Biochemist: The target is human bone morphogenetic protein 3: QWIEPRNCARRYLKVDFADIGWSEWIISPKSFDAYYCSGACQFPMPKSLKPSNHATIQSIVRAVGVVPGIPEPCCVPEKMSSLSILFFDENKNVVLKVYPNMTVESCACR

The starting design is an 87-residue minibinder: QFELLQKLLNMPDSASDKEYQFQQSQVILSILKNRFRKAVKAGDESELRAVRRRYEKLIRDAARVDPEMARILRRQGREMEEYFAQQ

Computed backbone of the complex, before any changes:
């Protein structure tokens, strides 16, 4: 008997700045939904896992077995979004800055 | 031949999961059929064992997606299926 591994998907992760010791200089937000990607990109990959052609070829070469040690494609962020953070800089000025790639919106096999 | 590969690489975003998965399986089967025929001609028993392992895995992987897919692939690989059944 074998157990099917979890498929590549976006998983929930809330980052609370107090939990990681950054709340002293971050005014807003106090937390945000970062998410993350995890799971298997198993052959044969469904189209819904958004595999690149490169990932699909890698998966085929691995499945054929003529080349040893080829890994499965990776479950990684595809679309990401930014987060605006209000904080105190080193001179104690209040700064609002937009940081790109802070939240995962979707995952893909790459 | 690489016509199957071209179809796979050009699959539209609207293709279903099963359609895409089946096309991948057909590409693998085509590669395995070529390896099989060459190995039989050469009498290469080590290669035949390797091809058999990959063929059987291909069928199991297809069956997890859709048992009908596995049936179709077995039919397309009948030459191999019959040869390995005698082993």
């Amino acid at each position: 008997q074998w157990i099917e591994p979890r498929n590549c998907a976006r998983r929930y992760l809330k980052v609370d700045f107090a939990d990681i010791g950054w709340s002293e200089w971050i005014i807003s937000p106090k937390s945000f939904d970062a998410y993350y990607c995890s799971g298997a990109c198993q052959f044969p990959m469904p189209k819904s896992l958004k595999p690149s052609n490169h990932a699909t070829i890698q998966s085929i070469v691995r499945a054929v077995g003529v080349v040893p040690g080829i890994p499965e494609p990776c479950c990684v962020p595809e679309k990401m979004s930014s987060l605006s953070i209000l904080f105190f800089d080193e001179n104690k000025n209040v700064v609002l800055k937009v940081y790109p790639n802070m939240t995962v919106e979707s995952c893909a096999c790459r | 031949q690489f016509e199957l590969l071209q179809k796979l690489l050009n699959m539209p975003d609207s293709a279903s999961d099963k359609e895409y998965q089946f096309q991948q399986s057909q590409v693998i089967l085509s590669i395995l059929k070529n390896r099989f025929r060459k190995a039989v001609k050469a009498g290469d028993e080590s290669e035949l064992r390797a091809v058999r392992r990959r063929y059987e895995k291909l069928i199991r992987d297809a069956a997890r997606v859709d048992p009908e897919m596995a049936r179709i692939l077995r039919r397309q690989g009948r030459e191999m299926e019959e040869y390995f059944a005698q082993q």

How does it sit on the target?

Structural biologist: This helical binder has no reliable predicted placement. All structures and outcomes here are computed, and none is confirmed by experiment.

Biochemist: The first round makes Q21M+Q24E in binder helix 2. Might this variant be expected to bind more poorly?

Structural biologist: Neither glutamine has contacts to go by. No, predicted binding is equally poor. The variant also lacks a settled position, so the start remains the parent sequence, on which further edits are made.

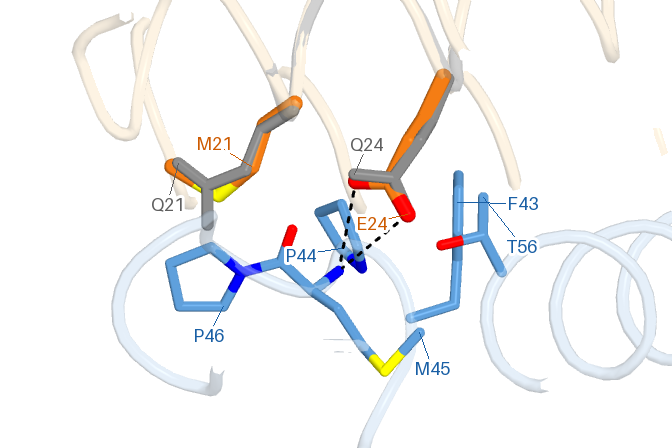
Binder edits Q21M+Q24E, old side chains gray and new ones orange, with target F43, P44, M45, P46 and T56 in blue. Only one of the repeated predictions is pictured each time, with dashes for its possible hydrogen bonds; the description keeps to bonds found in a majority of the models.

Biochemist: Could Y20W+I31M, also in helix 2, give a tighter predicted hold?

Structural biologist: Again the old residues have no assignable partners. No, the modelled hold stays just as weak. The binder is still unplaced, and both edits are dropped.

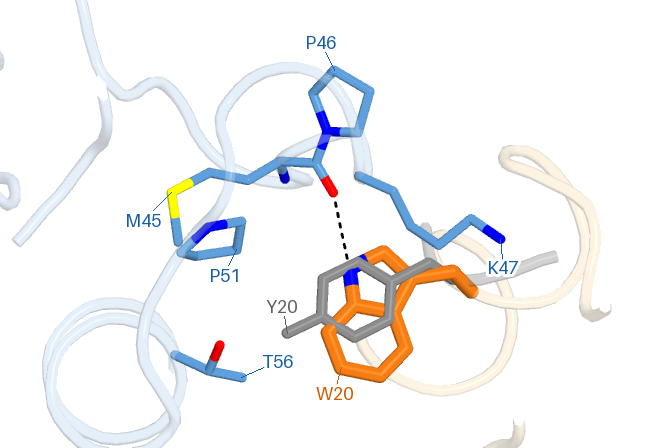
Binder edit Y20W with target M45, P46, K47, P51 and T56.

Biochemist: Y20F+N34S changes the same unplaced helix. Does it undermine the parent sequence?

Structural biologist: No, it improves predicted binding, and both edits are kept. The binder now settles with F20 against target loop residues M45, P46, K47 and P51, while its S34 has no lasting partner. A phenyl ring plausibly suits these prolines and the methionine without tyrosine's hydroxyl or tryptophan's bulk, though the two edits' effects can't be separated.

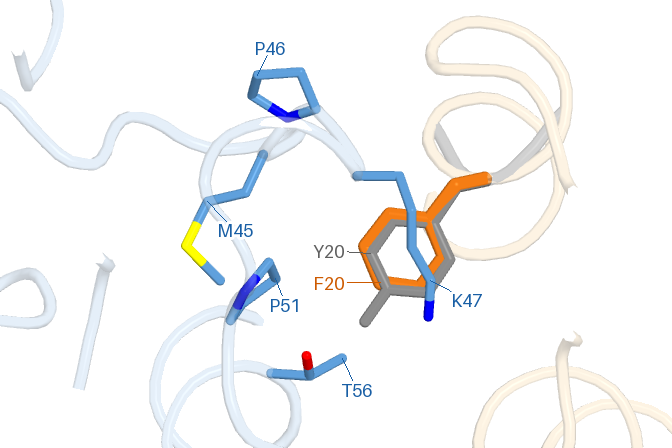
Binder edit Y20F with target M45, P46, K47, P51 and T56.

Biochemist: So F20 rests on that loop. Is predicted binding better after M11W+F20V, or not?

Structural biologist: M11, in a binder loop, only grazes target K47. Binding is predicted to be worse, and the parent sequence stays. The variant loses its defined position. Valine may be too short to replace the ring, but the bulky tryptophan could also contribute.

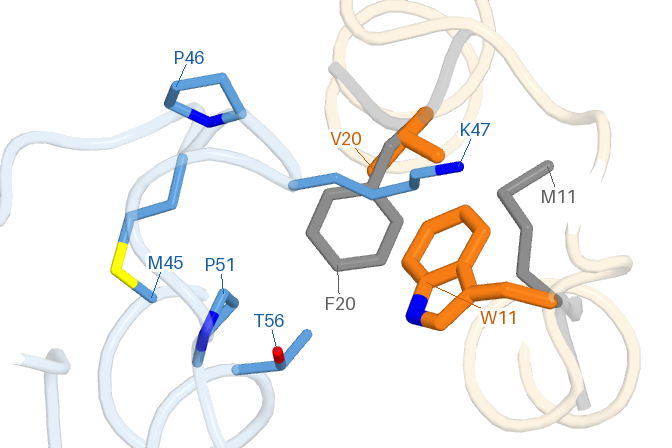
Binder edits M11W+F20V with target M45, P46, K47, P51 and T56.

Biochemist: Is L9H+V27Y likely to hurt the interaction?

Structural biologist: Binder L9, in helix 1, lies against target N53 and I57 and hydrogen-bonds to N53 through its own backbone. Binder V27, in helix 2, meets target I60. Yes, it is expected to hurt slightly, so neither edit stays. New contacts can't be assigned, but polar rings may fit those isoleucines less well than aliphatic side chains do.

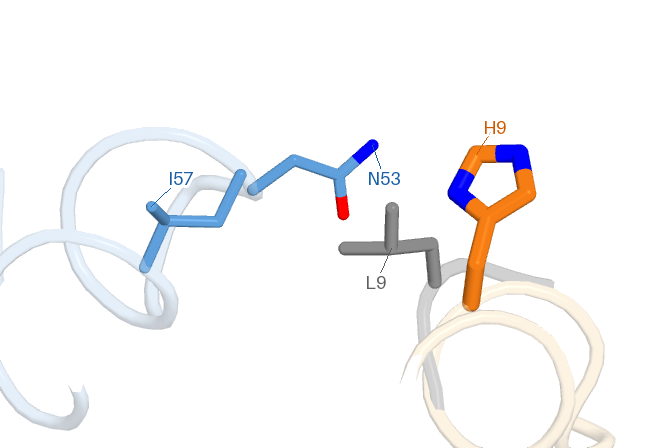
Binder edit L9H with target N53 and I57.

Biochemist: Might the D13E+R64K variant be expected to bind more poorly?

Structural biologist: Binder loop residue D13 brushes target K47, and R64, in binder helix 3, hydrogen-bonds to the backbone of target F43. Yes, slightly poorer binding is expected, and the pair is discarded. Placement becomes uncertain. Both charges are preserved, so geometry may matter: lysine might not reproduce arginine's hydrogen bond.

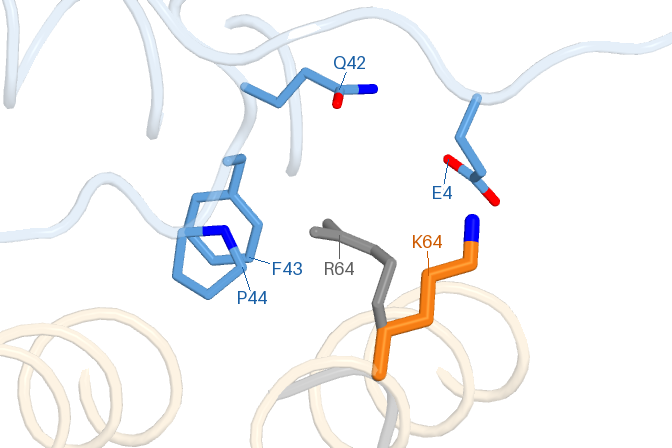
Binder edit R64K with target E4, Q42, F43 and P44.

Biochemist: Could I28W+R64Q tighten the modelled hold?

Structural biologist: Binder I28, in helix 2, nestles against target F43 and I60, and R64 makes that backbone bond. No, the predicted hold is looser, so the parent sequence stands. No dependable arrangement emerges. Tryptophan may crowd the hydrophobic patch, glutamine may fall short of the backbone, or both.

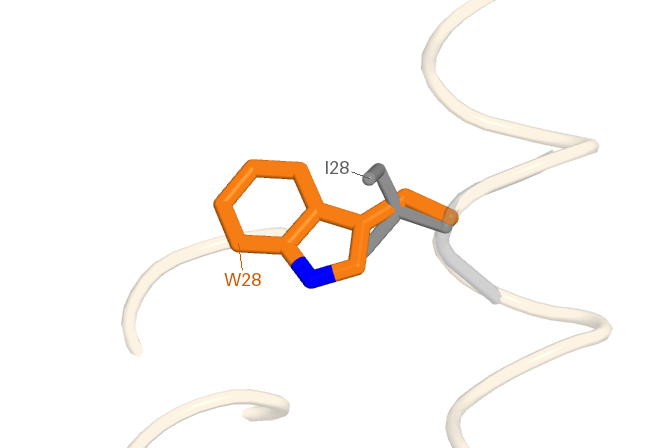
Binder edit I28W, with the old binder laid onto the new pose and no target residue close enough to draw.

Biochemist: Does L9M+R54Q undermine what the parent sequence does well?

Structural biologist: Binder L9 sits on target N53 and I57. R54, in binder helix 3, touches target V64 and G65 and hydrogen-bonds to the V64 backbone. Yes, it undermines predicted binding and isn't kept. The variant has no clear placement, perhaps because methionine is floppier than leucine or because glutamine lacks arginine's reach.

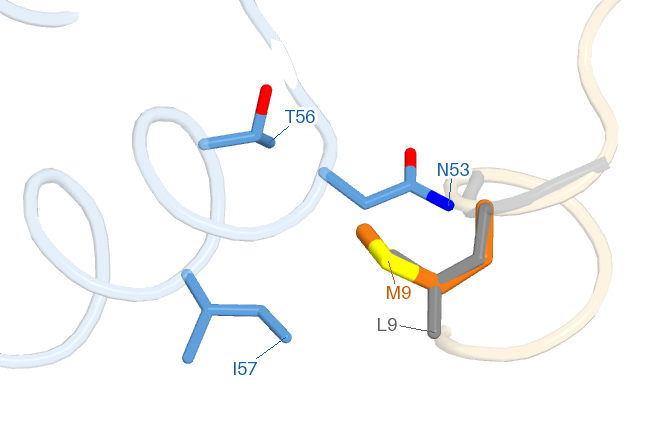
Binder edit L9M with target N53, T56 and I57.

Biochemist: Is computed binding better after Q26K+I28V+D61N, or not?

Structural biologist: In binder helix 2, Q26 has no consistent partner and I28 meets target F43 and I60. D61, in binder helix 3, skims target F43 and P44. Better, yes, by prediction, and this becomes the parent sequence. K26 stays clear, N61 still skims, and V28 touches target V64 as well as F43 and I60. Binder Q24 also gains contact with target T56. A smaller residue at 28 may let the helix seat closer, consistent with the tryptophan result, but the other edits make the binder more positive and could matter too.

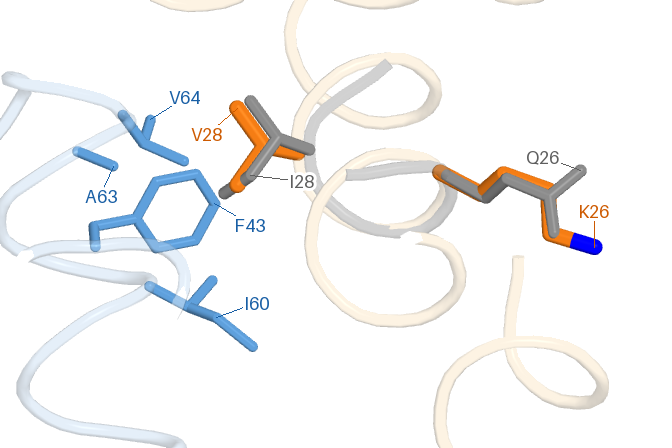
Binder edits Q26K+I28V with target F43, I60, A63 and V64.

Biochemist: Is L4A+F36A likely to hurt?

Structural biologist: Binder L4, in helix 1, and F36, in helix 2, don't steadily engage the target. No, the modelled interaction stays about the same, and the parent sequence is retained. Neither alanine engages either, which may explain the tolerance, although binder Q24 loses its contact with target T56.

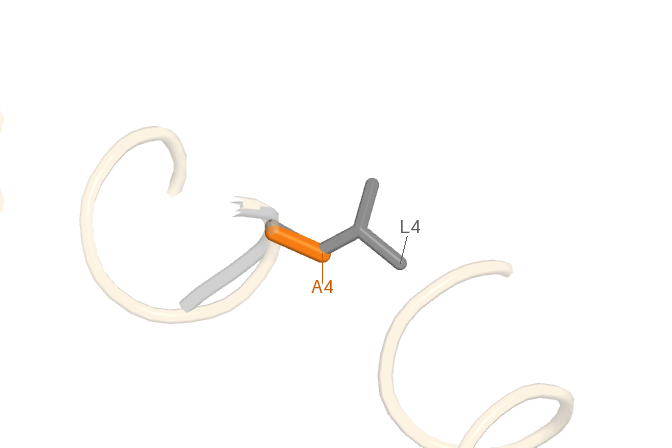
Binder edit L4A, with no target residue near enough to draw.

Biochemist: Might K18L+K57Q be expected to weaken binding?

Structural biologist: These lysines, in binder helices 2 and 3, lack regular target partners. No, binding is predicted to be slightly better, and both edits carry forward. The replacements find no partners either, and binder Q24 again slips off target T56, so the contacts don't explain the gain.

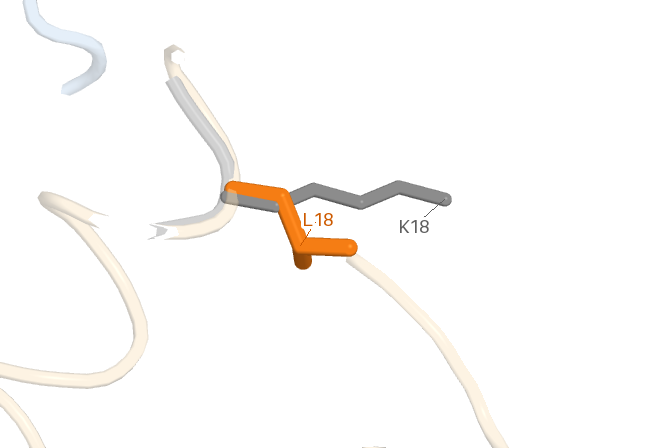
Binder edit K18L, with no target residue within drawing range.

Biochemist: Could K33M+F36A give a tighter modelled hold?

Structural biologist: Both sites lie in binder helix 2, without persistent target contact. Yes, a slightly tighter hold is predicted, making this the parent sequence. M33 and A36 also stay off the interface, leaving the cause unclear. The earlier neutral round containing F36A hints at K33M, but doesn't isolate it.

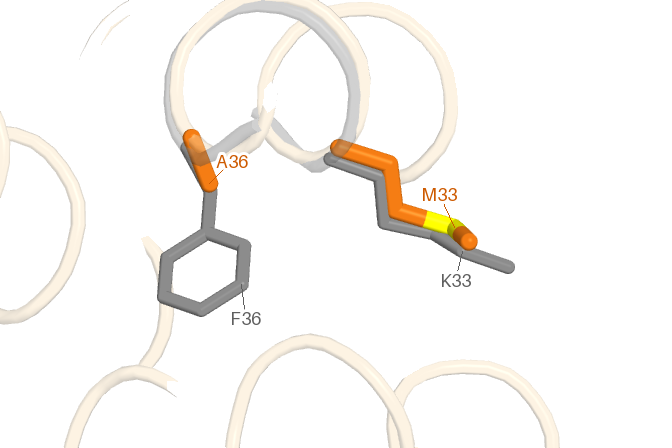
Binder edits K33M+F36A, with no target residue close enough to show.

Biochemist: Does L4A+Q86S undermine the parent sequence?

Structural biologist: Neither L4, in binder helix 1, nor Q86, in binder helix 4, reliably touches the target. No, it keeps pace in predicted binding, though it isn't adopted. A4 and S86 are likewise uninvolved, which probably explains why little changes.

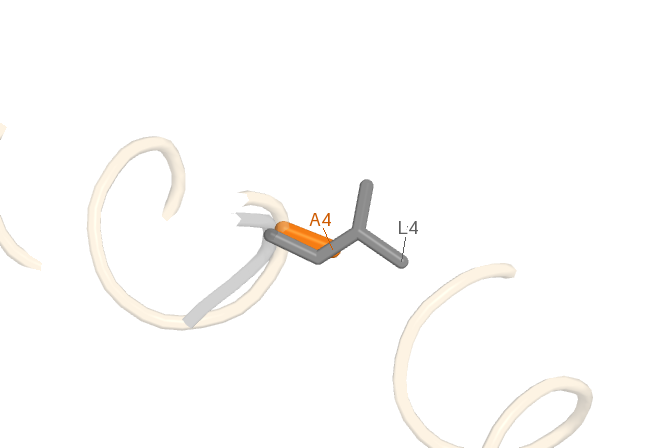
Binder edit L4A, with no target residue near enough to show.

Biochemist: Is predicted binding better after Q1D+E45K, or not?

Structural biologist: Q1, at the binder's unstructured tip, and E45, in its helix 3, have no stable target contacts. Slightly better, yes, as modelled, and both edits stay. D1 and K45 gain no such contacts, so the interface offers no direct explanation.

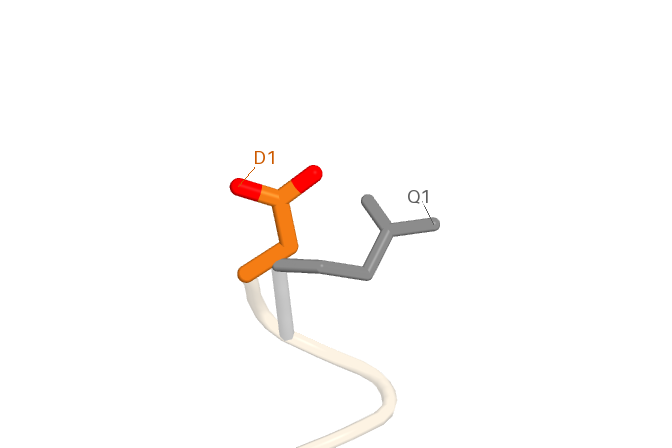
Binder edit Q1D, with no target residue close enough to draw.

Biochemist: Which design is best overall?

Structural biologist: The one carrying Q1D+K18L+Y20F+Q26K+I28V+K33M+N34S+F36A+E45K+K57Q+D61N: DFELLQKLLNMPDSASDLEFQFQQSKVVLSILMSRARKAVKAGDKSELRAVRRRYEQLIRNAARVDPEMARILRRQGREMEEYFAQQ

It is predicted to bind far better than the start, with moderate confidence in its interface.

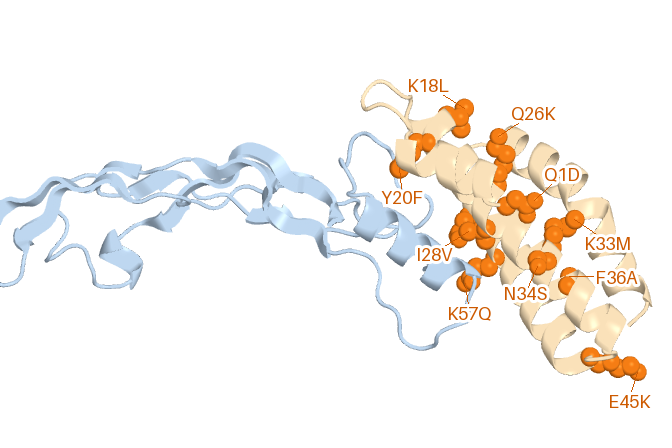
The whole final complex, target pale blue and binder pale orange, with side chains that differ from the start as orange spheres.

Biochemist: What does this target want from a binder?

Structural biologist: The predictions favor binder helix 2 as the main contact surface. Its F20 ring covers the target's M45, P46, K47 and P51, while its aliphatic V27, V28 and I31 meet the hydrophobic patch of target F43, I60 and V64. Its polar D17, Q21 and Q24 hydrogen-bond to the target loop's backbone, and Q24 touches target T56 once more.

Around that core, binder leucines L8 and L9 cover target N53, T56 and I57, and binder L58 and V65 meet target F43 and P44. Binder arginines R35 and R64 bond to the backbone of target V64 and F43 respectively, while binder R54 rests on target V64 and G65.

The predictions lean toward phenylalanine at binder position 20 over tyrosine, tryptophan or valine, and toward a compact hydrophobic residue at 28. They argue against large rings at 27 or 28 and against replacing L9, R54 or R64, though each preference is inferred from edits made in combination.